Q: The target is the aldolase FrzH from leotiomyceta: MAKHITSSEYDAVIATAYCYVEAMEKGSSKRAKEGFHPDGGIYGYVDGEFKGGSISNLFDFLDQSPEGHKIKAHLDVIAMTPTTAIVKTEVEMNPPETDYTDFLGMVKIDGKWQIVSKIFHSYPR

The starting antibody Fv, numbered sequentially along each chain: VH: EVQLVESGGGLVQPKGSLKLSCAASGFTLKKYFFNWVRQAPGKGLEWVARIMIWFKKEVTYYADSVKDRFTISRDDSQSMLYLQMNNLKTEDTAMYYCVRQKNEYWGQGTSVTVSS VL: DIQMTQSPASLSASVGETVTITCRASGNKEYYAAWFQQKQGKSPQLLVYNDGALADGVPSRFSGSGSGTQYSLKINSLQPEDFGSYYCQHYSYKPYTFGGGTKLEIK

The predicted pose of the binder on its target:
Amino acid sequence: MAKHITSSEYDAVIATAYCYVEAMEKGSSKRAKEGFHPDGGIYGYVDGEFKGGSISNLFDFLDQSPEGHKIKAHLDVIAMTPTTAIVKTEVEMNPPETDYTDFLGMVKIDGKWQIVSKIFHSYPR
Amino acid sequence: EVQLVESGGGLVQPKGSLKLSCAASGFTLKKYFFNWVRQAPGKGLEWVARIMIWFKKEVTYYADSVKDRFTISRDDSQSMLYLQMNNLKTEDTAMYYCVRQKNEYWGQGTSVTVSS
Amino acid sequence: DIQMTQSPASLSASVGETVTITCRASGNKEYYAAWFQQKQGKSPQLLVYNDGALADGVPSRFSGSGSGTQYSLKINSLQPEDFGSYYCQHYSYKPYTFGGGTKLEIK
Repeated sequence: MAKHITSSEYDAVIATAYCYVEAMEKGSSKRAKEGFHPDGGIYGYVDGEFKGGSISNLFDFLDQSPEGHKIKAHLDVIAMTPTTAIVKTEVEMNPPETDYTDFLGMVKIDGKWQIVSKIFHSYPR
Repeated sequence: EVQLVESGGGLVQPKGSLKLSCAASGFTLKKYFFNWVRQAPGKGLEWVARIMIWFKKEVTYYADSVKDRFTISRDDSQSMLYLQMNNLKTEDTAMYYCVRQKNEYWGQGTSVTVSS
Repeated sequence: DIQMTQSPASLSASVGETVTITCRASGNKEYYAAWFQQKQGKSPQLLVYNDGALADGVPSRFSGSGSGTQYSLKINSLQPEDFGSYYCQHYSYKPYTFGGGTKLEIK
């Protein structure tokens, strides 16, 4: 039985990932909450220390900071099924002067793509 | 009704110490980053220190000019922010402002004079 | 360290005029910036931040813009309450660098 992923489904997955990018640029969790599942998680290393937990950690950080970030981002859908996706996001940010590679895990829930995990690697410049 | 009120400034001799306080009211303290910013007489603005919460832990940053001499801290239960200033120098003479990030608010400042 | 070169250092203008103040960051990295107003004897207040967003309560005659490492604050139709000092701030991670300031005086 053949499976078919339409171009509009790829576009929807990318649009969901842009909720994250736009939230980082604006310094606000409002746009991020439109893309992330509330039970989502975030995991990676910060200054050599492993950090992990609820995506609310990202939302709280964005809501505390008044600074926006200048961002250049490139997004690739690297895996996709009718109900799951992995988006790789290559990010250059100022501030901080750091590049990131994110892997955003997504699930389609009630017809809507939502990010359920962000795992990241940082590249200090 | 948001307010930030600094206190604890004064005259101090070089190599002395002073602890500044900032009383916050009208908002939930733990939801914000805070900075200390200073302004020497007749001069511009200079950032001093920042305190924020990341993964439920306090994270602090300092300007190079005050690193290892100043300590920023917070007591969310008392709605207070602090700047402990040690080994003071004449170039630390300034008005010190407590600043809330996000919906930014500045206190009125407290004056610190470091003089022999 | 990032240096912020703010110009002019002082500016005289009349009520109703339009003025522009500029800042230029050293280096080649692009950041957002903020603009602050400080009236004599008062603490600074945020005017414009990020990509030109106005802080709460700031009238729309204030506008900010930036391209590359250059930033501008424009004040249309100056009002008597607009005279004072203005500072830009560069959003470097550390330190948060301020421009040297611009004193805006009534002509």

A: Every structure here is computed, and each mutation's effect is inferred from how a prediction rates the interface, not from measurement.

Q: What does heavy Y32V + light Y96H do?

A: Predicted affinity stays about level, so the starting design remains the template, the best design so far. Heavy position 32, in CDR-H1, only grazes target Q64 as either tyrosine or valine. Light position 96, in CDR-L3, has no lasting target contact before or after. Elsewhere, heavy K31 gains a salt bridge to target D60, while heavy K102 loses a hydrogen bond to the target L62 backbone.

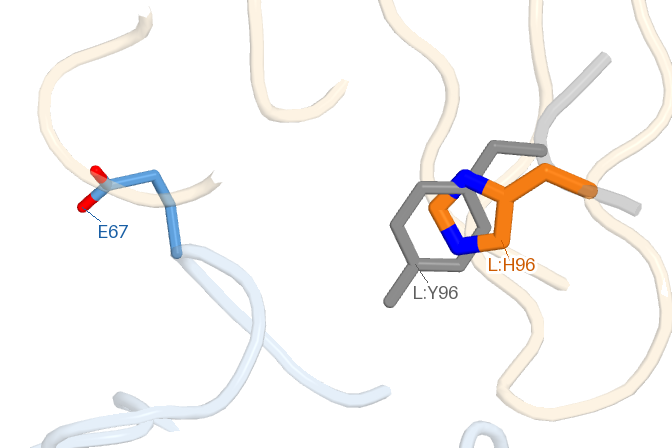
Light Y96H near target E67, with the old side chain gray, the new one orange and the target blue. These views use one predicted model apiece and draw its polar contacts as dashes; the text follows the consensus of the predictions, so the two can differ.

Q: And heavy F33G + light Y93N?

A: This step makes little difference to predicted binding, and the template stands. Heavy F33 in CDR-H1 rests against target Q64 and S65, whereas glycine just brushes Q64. Light Y93 in CDR-L3 lies on target P95 and P96, and asparagine keeps only P96. Heavy M52 now packs against target Q64, which may help offset the loss of the aromatic rings.

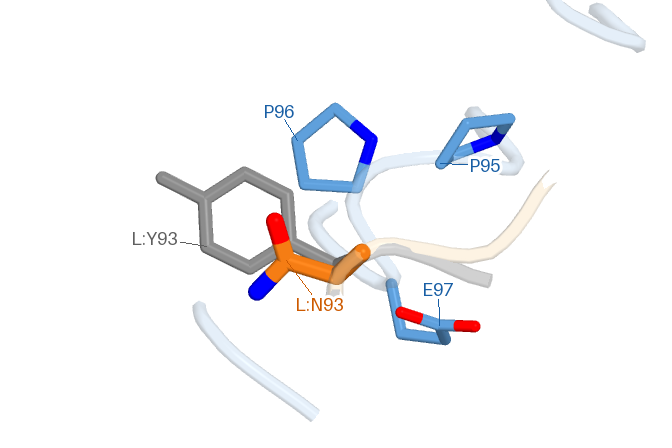
Light Y93N with target P95, P96 and E97.

Q: What about heavy Q101T + light Y96F?

A: Predicted affinity increases, and this design becomes the template. Heavy Q101 in CDR-H3 skims target Q64, P66 and E67, and the shorter threonine also skims S65. Light F96, lacking tyrosine's hydroxyl, comes into faint contact with target E67.

The larger changes are nearby. Heavy F33 forms a backbone-to-backbone hydrogen bond with target Q64, light Y49 settles against target P66, and light N50 bonds to that proline's backbone. Heavy K102 gives up its bonds to the backbone of target G27, L62 and S65. The pair may let the antibody seat better on this target loop, though neither mutation can be credited alone.

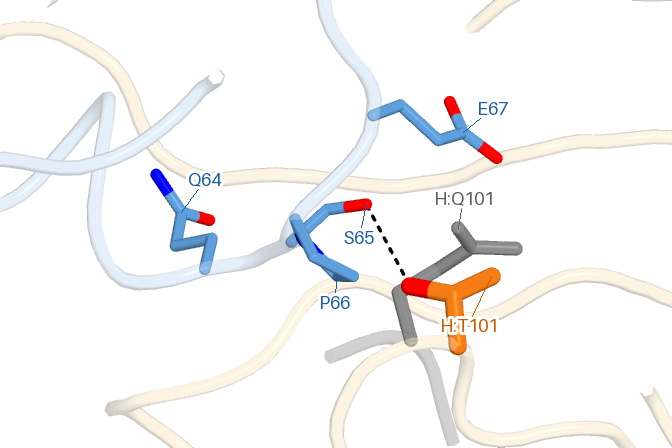
Heavy Q101T with target Q64, S65, P66 and E67.

Q: How does heavy Y32H + heavy I53N fare?

A: It is predicted to diminish binding sharply. The mutated positions offer little explanation: histidine grazes target Q64 as tyrosine does, and position 53 in CDR-H2 keeps its backbone hydrogen bond to Q64. However, light Y49 leaves target P66, and the bonds from heavy K102 to target D63 and from light N50 to target K26 disappear. Replacing a hydrophobic isoleucine with polar asparagine might unsettle CDR-H2.

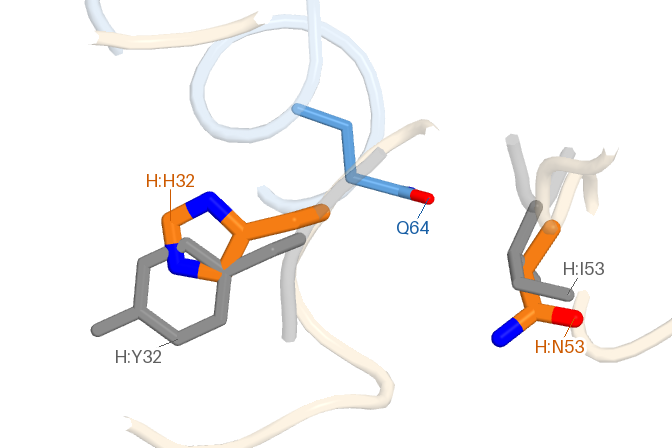
Heavy I53N and heavy Y32H with target Q64.

Q: What happens with heavy K102N + light E30K?

A: Predicted affinity decreases steeply, and no reliable binding arrangement emerges. In the template, heavy K102 in CDR-H3 hydrogen bonds to the target D63 backbone and lies along Q64 and P66. Light E30 in CDR-L1 forms a salt bridge with target K70 and a backbone hydrogen bond to N94. Asparagine lacks lysine's reach and charge, while light K30 would put a positive charge beside target K70. Either could account for the loss.

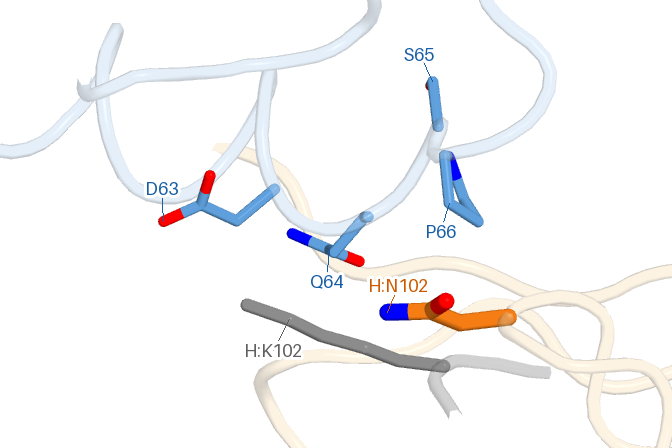
Heavy K102N with target D63, Q64, S65 and P66.

Q: And heavy F55D + heavy T101Q?

A: The pair is predicted to diminish binding greatly, leaving the antibody without a dependable placement. Heavy F55 in CDR-H2 covers target I42, K51, G52 and N57. A small, charged aspartate is a poor substitute for a ring lying on such a surface. Heavy T101Q reverses part of the earlier gain, but the starting design docks with that glutamine, so the aspartate is the likelier culprit.

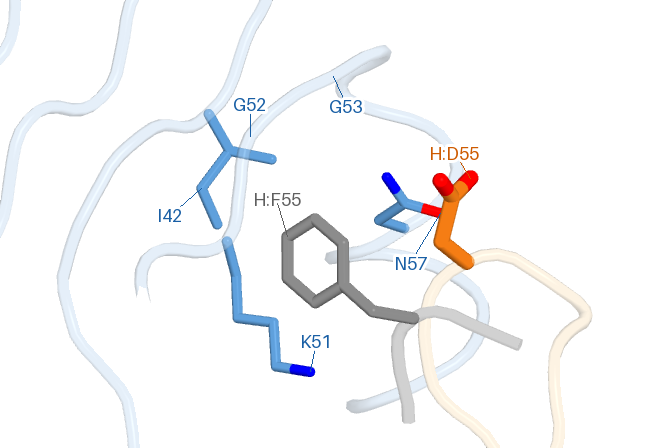
Heavy F55D with target I42, K51, G52, G53 and N57.

Q: What does heavy K102R + light K94R do?

A: Although both charges are preserved, predicted affinity decreases substantially. Heavy R102 trades lysine's bond to the target D63 backbone for bonds to the G27 and S65 backbones, and rests on E67. Heavy R50 loses its salt bridge to target E67, heavy F33 its backbone bond to Q64, and light Y49 its contact with P66. In CDR-L3, light K94 only brushes target E97, and arginine makes no consistent contact. The bulkier head of heavy R102 may disturb the fit around the target loop.

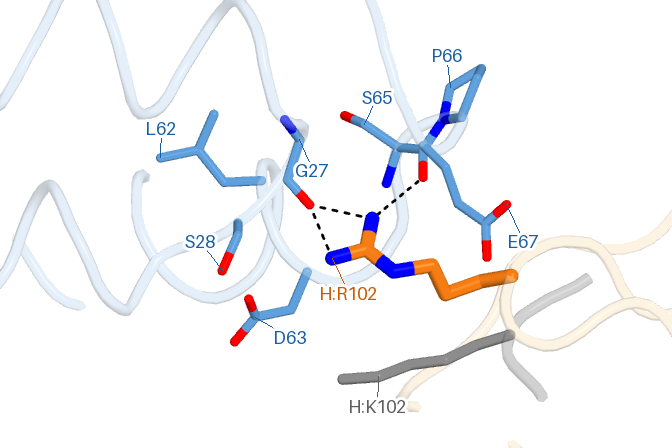
Heavy K102R with target G27, L62, D63, S65, P66 and E67.

Q: What about heavy K102V + light E30S?

A: A large drop in affinity is predicted, with no trustworthy complex. Valine's side chain cannot donate lysine's hydrogen bond to target D63, and serine cannot form a salt bridge with target K70. This loss needs no charge reversal at light position 30, but the same two positions change together again, so their contributions remain entangled.

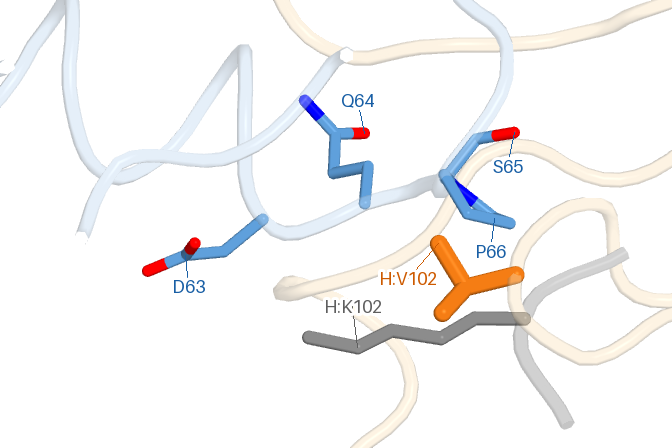
Heavy K102V, laid onto the template's pose, with target D63, Q64, S65 and P66.

Q: How does light S92T + light Y93N turn out?

A: This CDR-L3 pair is predicted to diminish binding severely. Light S92 hydrogen bonds to target E97, whereas threonine merely skims P95 and E97. Light N93 contacts target P96 and E97, but loses tyrosine's packing on P95 and its backbone bond to E97. The links from heavy R50 to target E67 and from heavy F33 to the Q64 backbone also go. Light Y93N was tolerated alongside heavy F33G, so the added methyl at light position 92, or the different context, may be responsible.

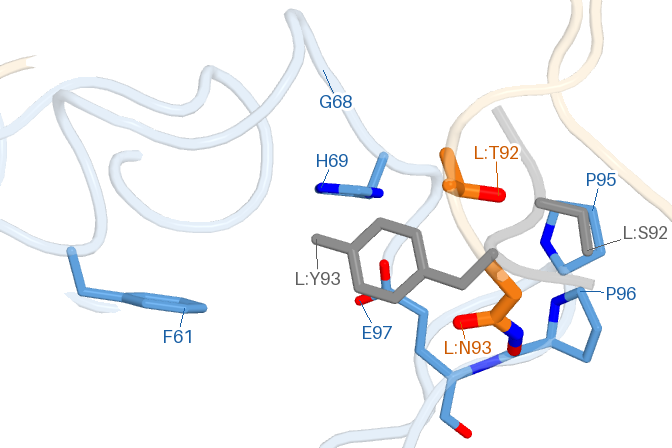
Light Y93N and light S92T with target F61, G68, H69, P95, P96 and E97.

Q: And light Y49W + light N50T?

A: Predicted affinity decreases by a wide margin. Light Y49, a framework residue, sits against target P66, while the larger tryptophan only brushes E67. Light N50 in CDR-L2 hydrogen bonds to the backbone of target K26, P66 and G68, and threonine retains just glancing contact with E67 and G68. Asparagine's amide can both donate and accept hydrogen bonds, and it probably reaches exposed backbone that the shorter hydroxyl misses.

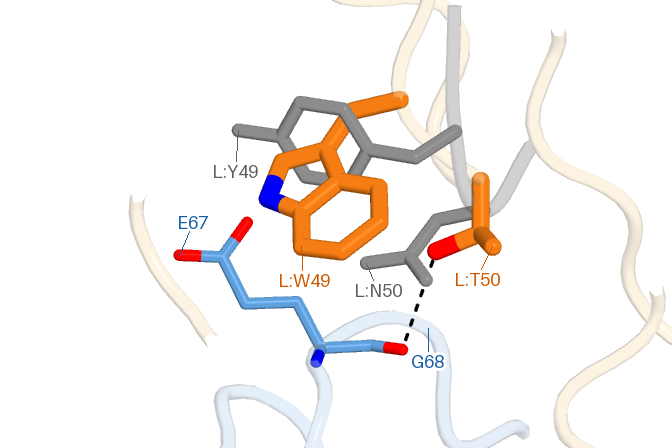
Light N50T and light Y49W near target E67 and G68, with the old binder laid onto the new pose.

Q: What happens with heavy Y32F + light D51E?

A: These conservative mutations are predicted to diminish binding. Heavy F32 grazes target Q64 much as tyrosine does. Light D51 in CDR-L2 forms a salt bridge with target K26, but glutamate holds no stable contact. Neighbouring light N50 also loses its bond to target K26, and heavy R50 its salt bridge to E67. Glutamate's extra carbon seems to misplace an otherwise suitable charge.

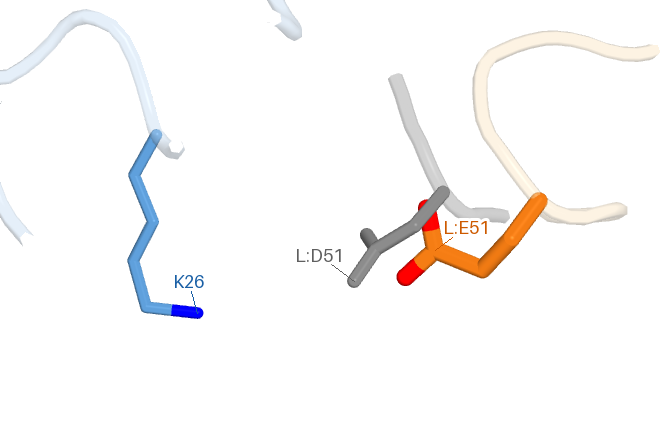
Light D51E with target K26.

Q: What about heavy Y32Q + light K94A?

A: Predicted affinity decreases drastically, and the antibody has no convincing position on the target. The contacts do not explain this, since heavy Y32 only grazes target Q64 and light K94 only grazes target E97. They may help shape their own loops, although heavy Y32V was tolerated in an earlier pair.

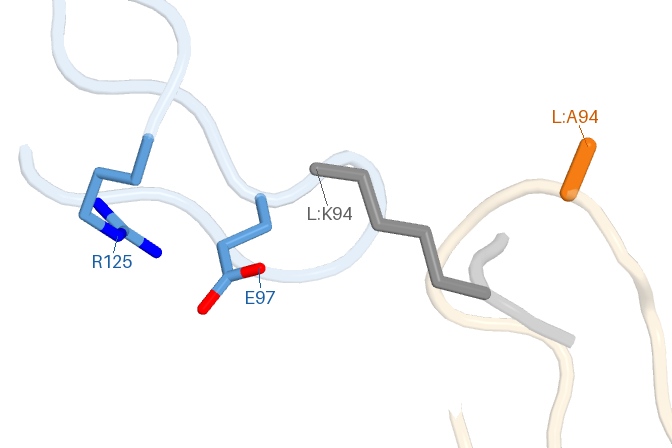
Light K94A with target E97 and R125.

Q: What does heavy F33G + heavy W54F do?

A: It is predicted to boost binding, and the template now carries both mutations. Heavy G33 gives up packing on target Q64 and S65 but keeps the backbone bond to Q64, and heavy M52 again comes against Q64. In CDR-H2, heavy W54 contacts target V46, L58 and F61, while phenylalanine keeps only F61. Heavy F55 also leaves target I42 and heavy K102 loses its bond to D63, but heavy K57 no longer sits close to the like charge of target K51. The smaller residues may relieve crowding. Heavy F33G brought no gain in its earlier pairing, so the benefit could depend on heavy F54 or on the newer template.

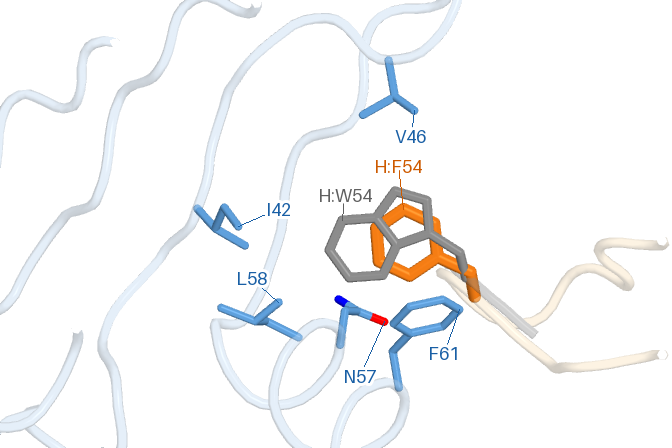
Heavy W54F with target I42, V46, N57, L58 and F61.

Q: And heavy G33W + light Y91V?

A: Predicted affinity decreases heavily, and the antibody shifts on the target. Heavy W33 spreads over target F61, Q64, S65, P66 and P96, but the backbone bond to Q64 is gone. Light Y91 in CDR-L3 rests against target E67, a contact valine does not maintain. Heavy R50 loses target E67, and heavy M52 and T101 lose their contacts with Q64. Tryptophan may wedge the interface out of register, though the loss of light Y91 could matter too.

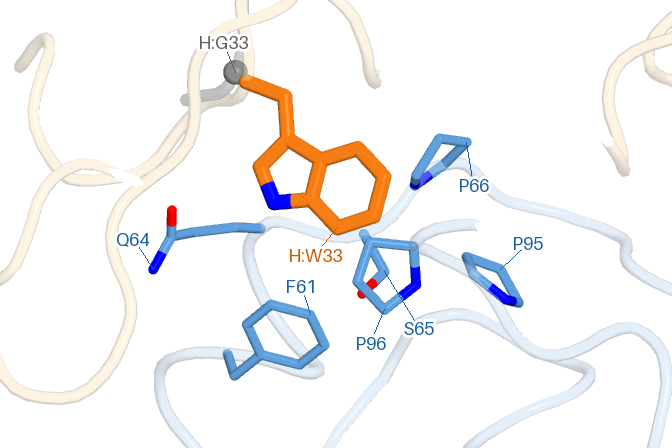
Heavy G33W near target F61, Q64, S65, P66, P95 and P96, with the old binder laid onto the new pose.

Q: Which design is best overall?

A: The one with heavy F33G + heavy W54F + heavy Q101T + light Y96F. Its modelled interface is confident, and its predicted affinity is far above that of the start.

Its sequence is: VH: EVQLVESGGGLVQPKGSLKLSCAASGFTLKKYGFNWVRQAPGKGLEWVARIMIFFKKEVTYYADSVKDRFTISRDDSQSMLYLQMNNLKTEDTAMYYCVRTKNEYWGQGTSVTVSS VL: DIQMTQSPASLSASVGETVTITCRASGNKEYYAAWFQQKQGKSPQLLVYNDGALADGVPSRFSGSGSGTQYSLKINSLQPEDFGSYYCQHYSYKPFTFGGGTKLEIK

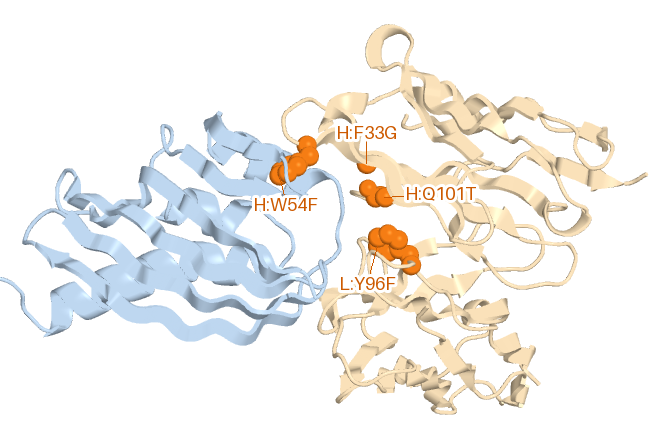
The whole final complex, with the target pale blue, the binder pale orange and side chains that differ from the start as orange spheres.

Q: What does this target want from a binder?

A: The predictions favor a close fit along target Q64 to G68, with hydrogen bonds to its backbone from heavy G33, I53 and T101 and from light N50. Lysine at heavy 102 lies along target D63 to S65, and every pair that replaces it fares poorly.

They also favor aromatic rings around that core: heavy F54 on target F61, heavy F55 over K51 and G52, light Y49 on P66, light Y32 along G68 to K70, light Y91 and F96 against E67, and light Y31 and Y93 at the P95 loop. Light S92 supplies a small hydroxyl for target E97. Opposite charges pair heavy R50 with target E67, heavy K57 with E49, light E30 with K70, and light D51 with K26.

Since mutations come in pairs, the cautions are inferences. The predictions disfavor tryptophan at heavy 33 or light 49, aspartate at heavy 55, loss of the acid at light 30, and threonine at light 50 or 92. Even substitutions that preserve charge, such as heavy K102R and light D51E, accompany weaker predicted binding, suggesting that length and shape matter here as well as charge.